Researcher: Which surface does this nanobody cover on its target, a bacterial MoaD/ThiS family protein?

The target sequence: MQVHYYGGTAEAAGTSEETVETPTGLSVNQLLDHLRNLHPGLGRLLGVCTLFVDGSAVRGEQIVPARAQVEVLPPFAGG

The starting binder: QVQLQESGGGLVQAGGSLRLSCAASGSISSLVELGWYRQAPGKEREFVAGISVLGDTFYADSVKGRFTISRDNDTVYLQMNSLKPEDTAVYYCAARVLDLGGGRRLIAYWGQGTQVTVSS

The two are predicted to dock like this:
């Protein structure tokens, strides 16, 4: 999947986008855990972000397809 | 192509309450968040409160416990209780919209602002 970072999340990740290779889809919770491991600087910030897949907000146990375009959006307060 | 109309500002005594409203209209492709900023004379615009498309709320520390943000469809509200003179500012409604069509942009739209004046 392709992950796109916006505002302060791009700064914390050190990039505006990256490829996350996965053999199958991930839940939003699993994806967030993976991104925290890749980028420790994102840690707490990811907890207040809204994730979008194909223009729709997603959360929790919703499945993100392995080839999805994911947008990581910080709140106004964060960024 | 989003328009924001604020209402509800005015003059109020310290300890009083006001309720701000903001109606969003136009073409909203992917709404991310609605919120309120404020700007006092000689100061930078500062965040007040926000509500995400999923309903999560965020507040500046200076207003926690006194202000409540809420949303009903395309209208966002700010209930302001226990108002203080330092809350005096122009209050701006803001919307953040994700535009994936023209280069993957997060776009902010702003209202015209509504004056809130709190007298002591």
């Amino acid at each position: 999947m392709q992950v796109h970072y916006y505002g302060g999340t791009a700064e914390a990740a050190g990039t505006s986008e990256e490829t996350v290779e996965t053999p199958t889809g991930l839940s939003v919770n699993q994806l967030l855990d993976h991104l925290r491991n890749l980028h420790p600087g994102l840690g707490r910030l990811l907890g207040v972000c809204t994730l979008f897949v194909d223009g729709s907000a997603v959360r929790g146990e919703q499945i993100v397809p392995a080839r999805a375009q994911v947008e990581v959006l910080p709140p106004f307060a964060g960024g | 192509q989003v328009q924001l109309q604020e209402s509800g500002g005015g003059l109020v005594q310290a300890g009083g309450s006001l309720r701000l409203s903001c109606a969003a209209s136009g073409s909203i492709s992917s709404l991310v968040e609605l919120g309120w900023y404020r700007q006092a004379p000689g100061k930078e615009r500062e965040f007040v409160a926000g509500i995400s498309v999923l309903g999560d709320t965020f507040y500046a520390d200076s207003v926690k416990g006194r202000f409540t943000i809420s949303r009903d469809n395309d209208t966002v509200y700010l209930q302001m209780n226990s108002l203080k003179p330092e809350d005096t500012a122009v209050y701006y409604c803001a919307a953040r919209v994700l535009d994936l069509g023209g280069g993957r942009r997060l776009i902010a739209y702003w209202g015209q602002g509504t004056q809130v004046t709190v007298s002591s």

Modeller: It covers a strand face bearing target Tyr6, Phe52, Glu71 and Leu73, and the neighbouring stretch from Pro74 to Ala77. Numbering is sequential along each chain, not by antibody convention. All structures and binding effects here are computed predictions, not laboratory measurements.

Researcher: Would the binder bind better or worse after changing its valine 53 to tyrosine and aspartate 56 to methionine?

Modeller: Far worse, by prediction. In CDR2, Val53 rested against target Phe52 and Asp56 formed a salt bridge with target Arg59. The mutant has no reliable placement, so crowding and lost charge pairing are only possible causes.

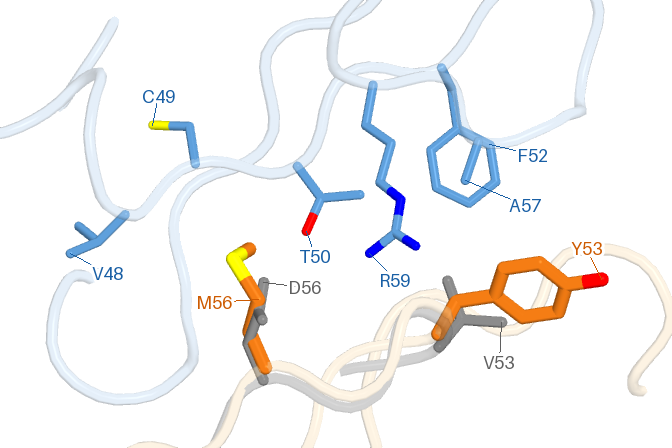
Valine 53 to tyrosine and aspartate 56 to methionine near target Phe52 and Arg59, with old side chains gray, new ones orange and target residues blue. The close-ups each come from a single predicted structure, whose polar contacts are dashed; some don't hold up in repeat predictions, and the text doesn't count them.

Researcher: Rate aspartate 56 to glutamine with arginine 96 to methionine.

Modeller: Neutral, most likely. The binder loses the salt bridge, plus hydrogen bonds from CDR3's Arg96 to the backbone of target Pro74 and Pro75. Met96 still lies against target Phe76, which may be enough.

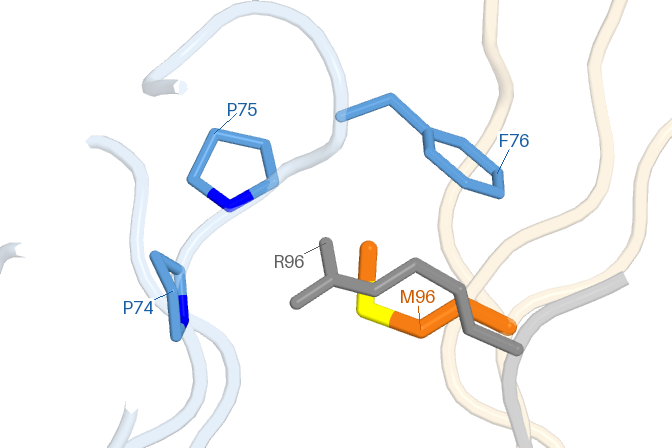
Arginine 96 to methionine beside target Pro74, Pro75 and Phe76.

Researcher: What happens to binding with valine 32 to leucine and arginine 104 to leucine?

Modeller: Predicted binding decreases sharply. Val32 in CDR1 touched target Phe52 and Leu73, while Arg104 in CDR3 lay against target His4 and Tyr6 and paired with Glu71. Leucine cannot supply that charge, but no dependable pose emerges and neither substitution is isolated.

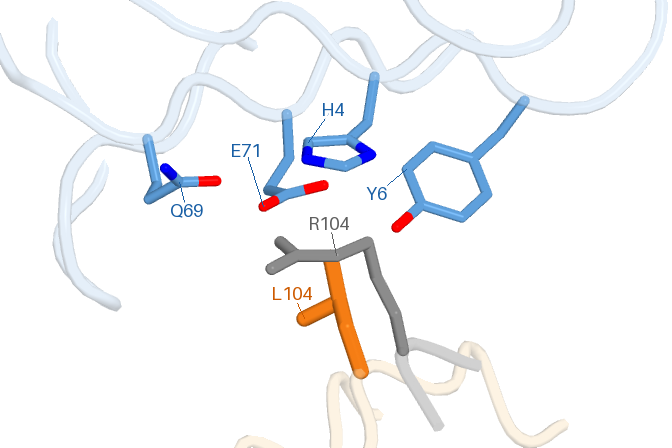
Arginine 104 to leucine near target His4, Tyr6 and Glu71.

Researcher: Would glutamate 33 to arginine with arginine 104 to leucine hurt or help?

Modeller: It's predicted to hurt badly. Glu33 in CDR1 sat against target Pro75 and Phe76, hydrogen bonding to the latter's backbone. Reversing its charge while removing binder Arg104 may undo two polar anchors, though the mutant's placement is uncertain.

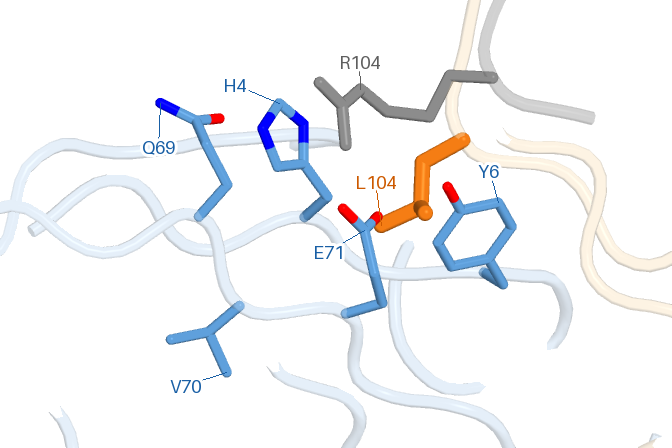
Arginine 104 to leucine, laid onto the earlier pose, near target His4, Tyr6 and Glu71.

Researcher: Does the mutant with alanine 94 to proline and leucine 98 to phenylalanine lose or gain affinity?

Modeller: Neither, as modelled. Both CDR3 positions keep their partners: Pro94 meets target Phe76, and Phe98 meets target Tyr6, Phe52, Glu71 and Leu73. Binder Leu100 and Arg104 lose some packing, perhaps offsetting any benefit from the ring.

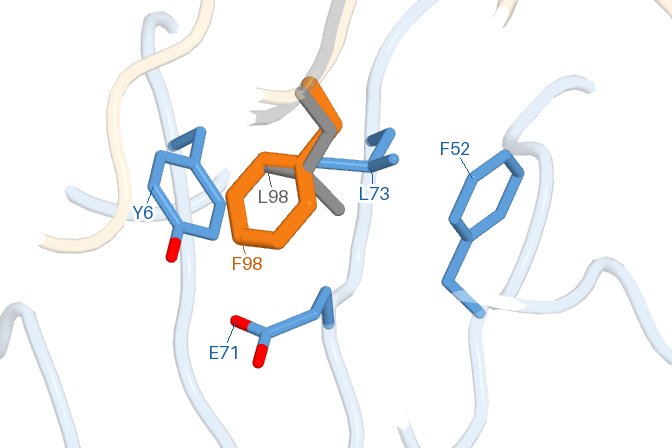
Leucine 98 to phenylalanine among target Tyr6, Phe52, Glu71 and Leu73.

Researcher: Describe binding with serine 30 to aspartate and arginine 104 to glycine.

Modeller: It is predicted to be weaker than the running best's. Ser30 in CDR1 touched target Phe52 and hydrogen bonded to the backbone of target Gly55; aspartate only grazes them. Gly104 has no side chain to pair with target Glu71. Either loss could matter.

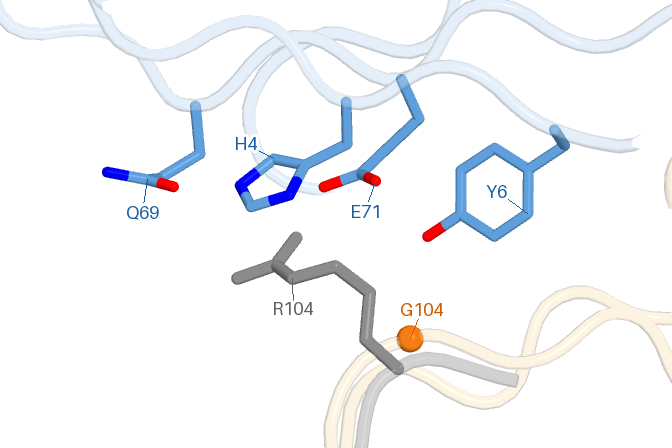
Arginine 104 to glycine near target His4, Tyr6 and Glu71.

Researcher: Is binding better or worse after serine 29 to arginine and arginine 96 to methionine?

Modeller: Neither, it's expected to be similar. Position 29 in CDR1 makes no lasting contact with either side chain. Met96 again gives up the backbone hydrogen bonds but stays on target Phe76, suggesting those bonds are dispensable in this design.

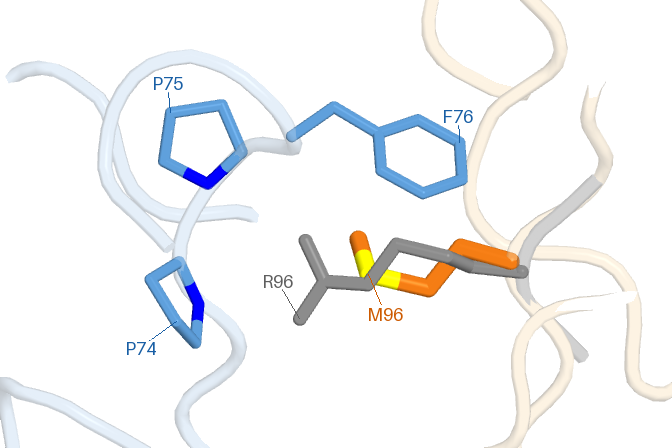
Arginine 96 to methionine with target Pro74, Pro75 and Phe76.

Researcher: How do you rate glutamate 33 to phenylalanine with arginine 104 to valine?

Modeller: Harmful, by prediction. Binder Phe33 keeps target Pro75 but loses Phe76, whose backbone its ring cannot hydrogen bond. Val104 has no stable contact, and binder framework residues Tyr37 and Phe47 lose target Phe76 and Ala77 respectively. Both ends of the interface seem to loosen.

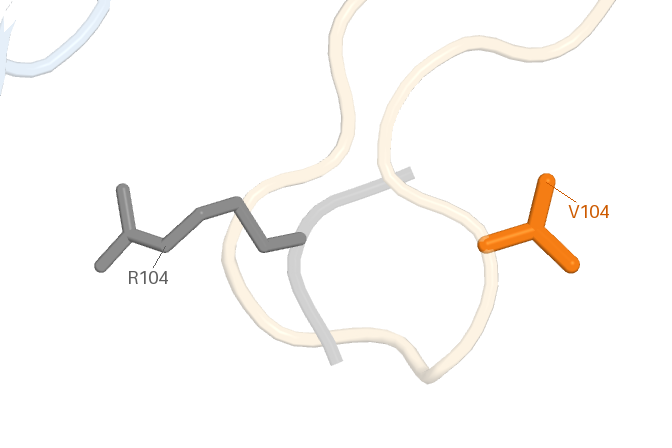
Arginine 104 to valine, with the old binder laid onto the new pose and no target residue close enough to draw.

Researcher: Suppose we change glutamate 33 to serine and serine 52 to asparagine. What happens?

Modeller: Predicted binding stays put. Binder Ser33 still touches target Phe76 without the backbone hydrogen bond, while Asn52 in CDR2 gains a hydrogen bond to target Thr50, which serine only brushed. Binder Phe58 also reaches target Phe76, so gains may balance losses.

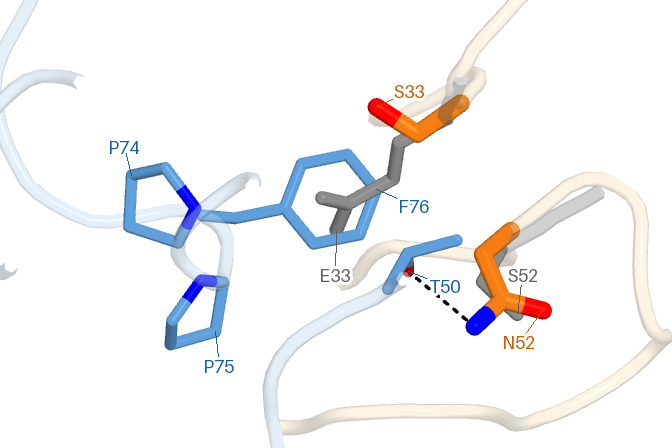
Glutamate 33 to serine and serine 52 to asparagine near target Thr50, Pro75 and Phe76.

Researcher: Would leucine 98 to isoleucine with arginine 104 to valine hurt or help?

Modeller: It's predicted to hurt. Binder Ile98, branching nearer the backbone, keeps target Phe52 and Leu73 but loses Tyr6 and Glu71. Val104 touches target Glu71 without a salt bridge, and binder Leu100 loses its contact there. Thinner coverage of this patch is a plausible cause.

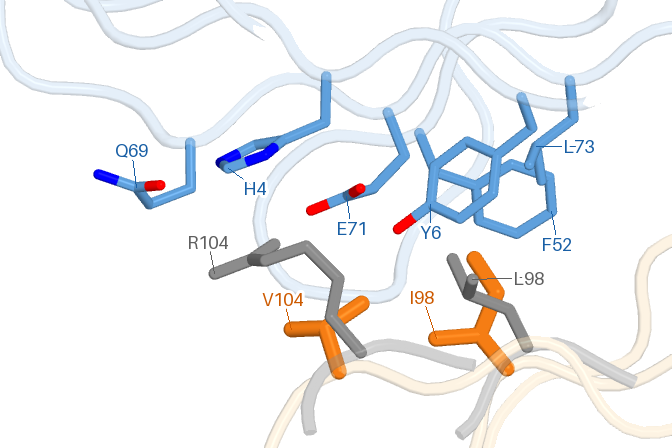
Leucine 98 to isoleucine and arginine 104 to valine near target Tyr6, Phe52, Glu71 and Leu73.

Researcher: Does leucine 106 to valine with alanine 108 to isoleucine lose or gain affinity?

Modeller: It gains predicted affinity, and both CDR3 substitutions enter the running best. Val106 keeps target Tyr6 but releases Leu73, while Ile108 reaches target Phe76, where alanine had no steady contact. That hydrophobic addition may outweigh the losses, which include binder Val53 against target Phe52 and binder Ala94 against target Phe76, though neither substitution appears alone.

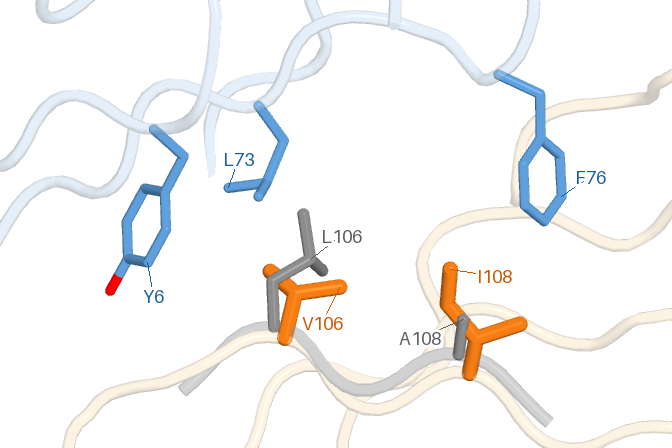
Leucine 106 to valine and alanine 108 to isoleucine near target Tyr6, Leu73 and Phe76.

Researcher: Describe binding with leucine 54 to phenylalanine and arginine 96 to lysine.

Modeller: It is predicted to be far tighter than the running best's, and both substitutions carry forward. In CDR2, Leu54 touched target Ala57 and Arg59; the broader ring adds Thr50 and Val58. Lys96 keeps arginine's hydrogen bond to the target Pro74 backbone and its contact with Phe76, which binder Ala94 touches again. Either substitution, or both, could be responsible.

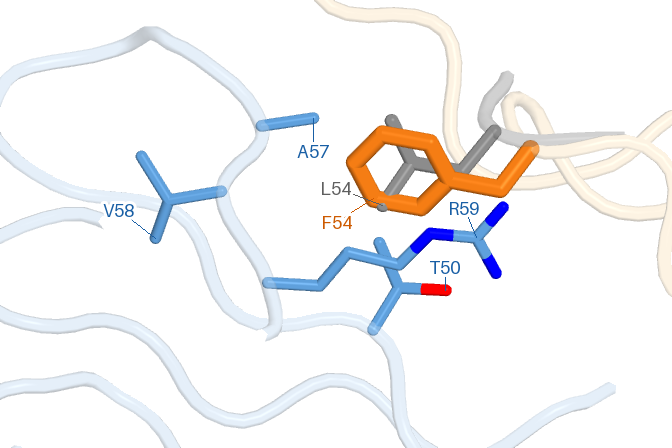
Leucine 54 to phenylalanine beside target Thr50, Ala57, Val58 and Arg59.

Researcher: Would it bind better or worse after serine 52 to aspartate and phenylalanine 58 to tyrosine?

Modeller: Worse, as modelled. These CDR2 contacts hardly change: position 52 skims target Thr50, and position 58 rests on target Val48 and Pro75. Binder Phe54 does lose target Thr50, so perhaps the added charge or hydroxyl disturbs nearby packing.

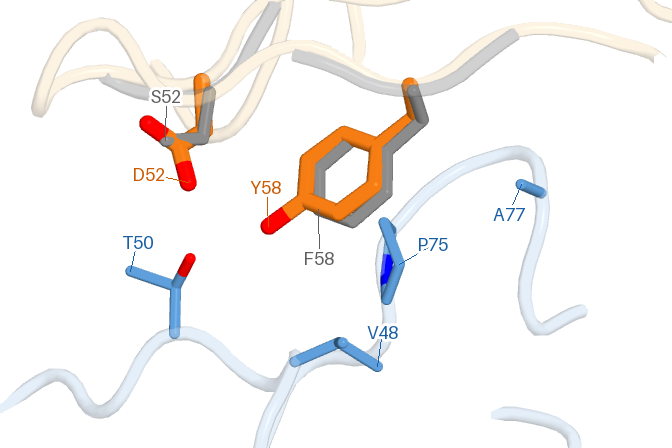
Serine 52 to aspartate and phenylalanine 58 to tyrosine near target Val48, Thr50 and Pro75.

Researcher: Rate alanine 95 to threonine with lysine 96 to arginine.

Modeller: Very harmful, by prediction. Thr95 in CDR3 only grazes target Phe76, as alanine did, and Arg96 adds a hydrogen bond to the target Pro75 backbone. However, binder Ala94 and Ile108 both lose target Phe76. That packing may matter more than the extra bond, but arginine alone cannot be blamed.

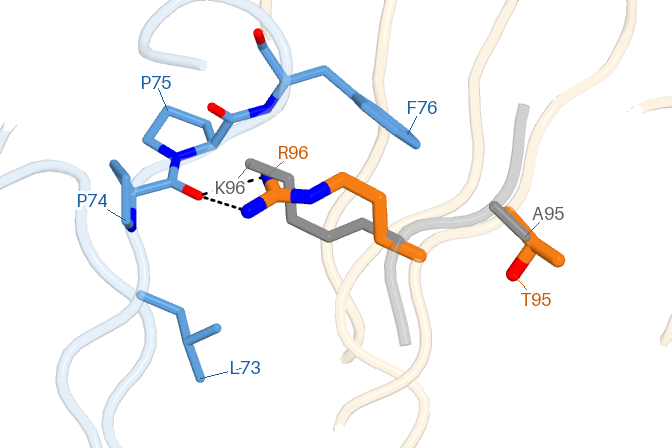
Alanine 95 to threonine and lysine 96 to arginine near target Pro74, Pro75 and Phe76.

Researcher: What happens with valine 53 to isoleucine and phenylalanine 58 to leucine?

Modeller: Predicted binding decreases. Binder position 53 stays at the fringe of target Thr50 and Ala57. Leu58 keeps target Pro75 but trades Val48 for Ala77, suggesting the flat ring spans that nonpolar patch better.

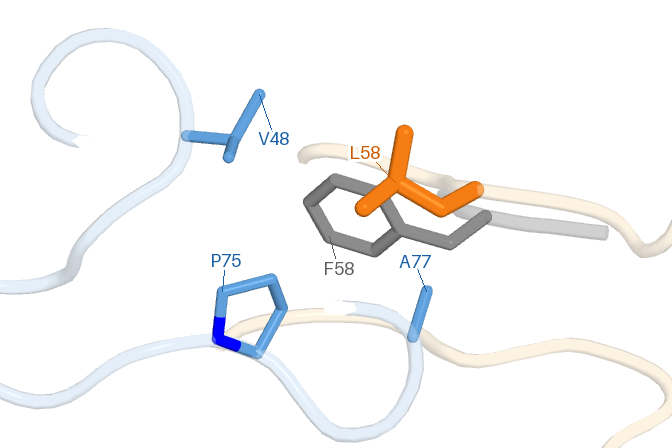
Phenylalanine 58 to leucine near target Val48, Pro75 and Ala77.

Researcher: Would glutamate 33 to alanine with lysine 96 to leucine hurt or help?

Modeller: It's predicted to hurt greatly. Binder Ala33 loses hold of target Pro75 and Phe76, and Leu96 touches target Phe76 without bonding to Pro74. Binder Ile108 and Phe47 also lose packing. Removing both hydrogen bonds together may unsettle this stretch.

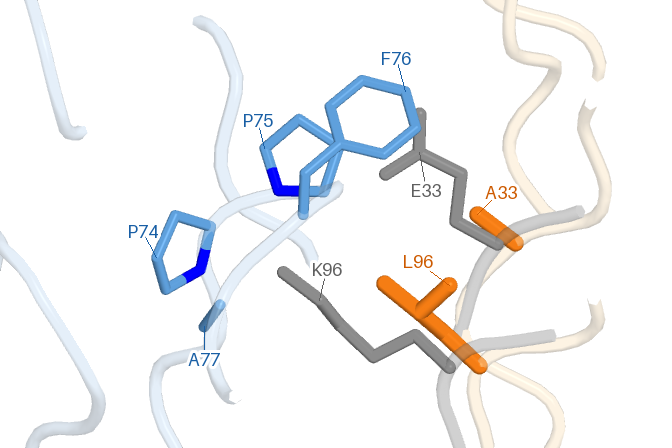
Glutamate 33 to alanine and lysine 96 to leucine near target Pro74, Pro75, Phe76 and Ala77.

Researcher: Which design is best overall?

Modeller: The one combining leucine 54 to phenylalanine, arginine 96 to lysine, leucine 106 to valine and alanine 108 to isoleucine. It is predicted to bind far better than the start, with a confidently modelled interface.

Its sequence: QVQLQESGGGLVQAGGSLRLSCAASGSISSLVELGWYRQAPGKEREFVAGISVFGDTFYADSVKGRFTISRDNDTVYLQMNSLKPEDTAVYYCAAKVLDLGGGRRVIIYWGQGTQVTVSS

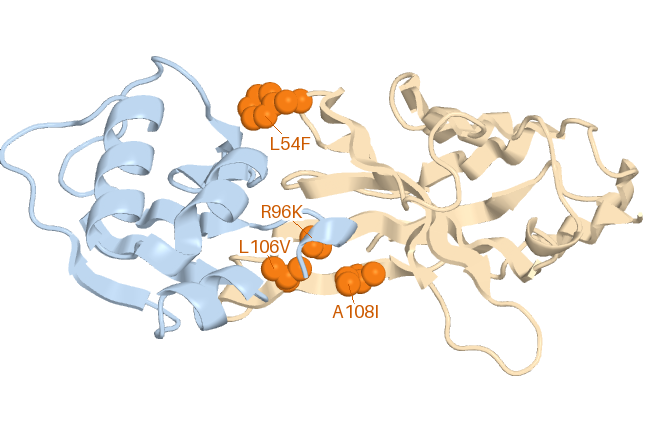
The final complex, target pale blue and binder pale orange, with side chains that differ from the start as orange spheres.

Researcher: What does this target want from a binder?

Modeller: The predictions favor enclosing target Phe76 with binder Tyr37, Phe47, Ala94 and Ile108, while binder Glu33 and Lys96 hydrogen bond to the backbone there. They favor phenylalanine at binder positions 54 and 58, the first over target Thr50 and Ala57 to Arg59, the second across target Val48 and Pro75. On the strand face, they favor hydrophobic binder Val32, Leu98 and Val106, with binder Arg104 pairing with target Glu71.

They argue against replacing Arg104, since every mutant lacking it fares worse, although each carries another substitution. They also disfavor stripping the polar groups from binder positions 33 and 96 together, or trading packing around target Phe76 for an extra hydrogen bond.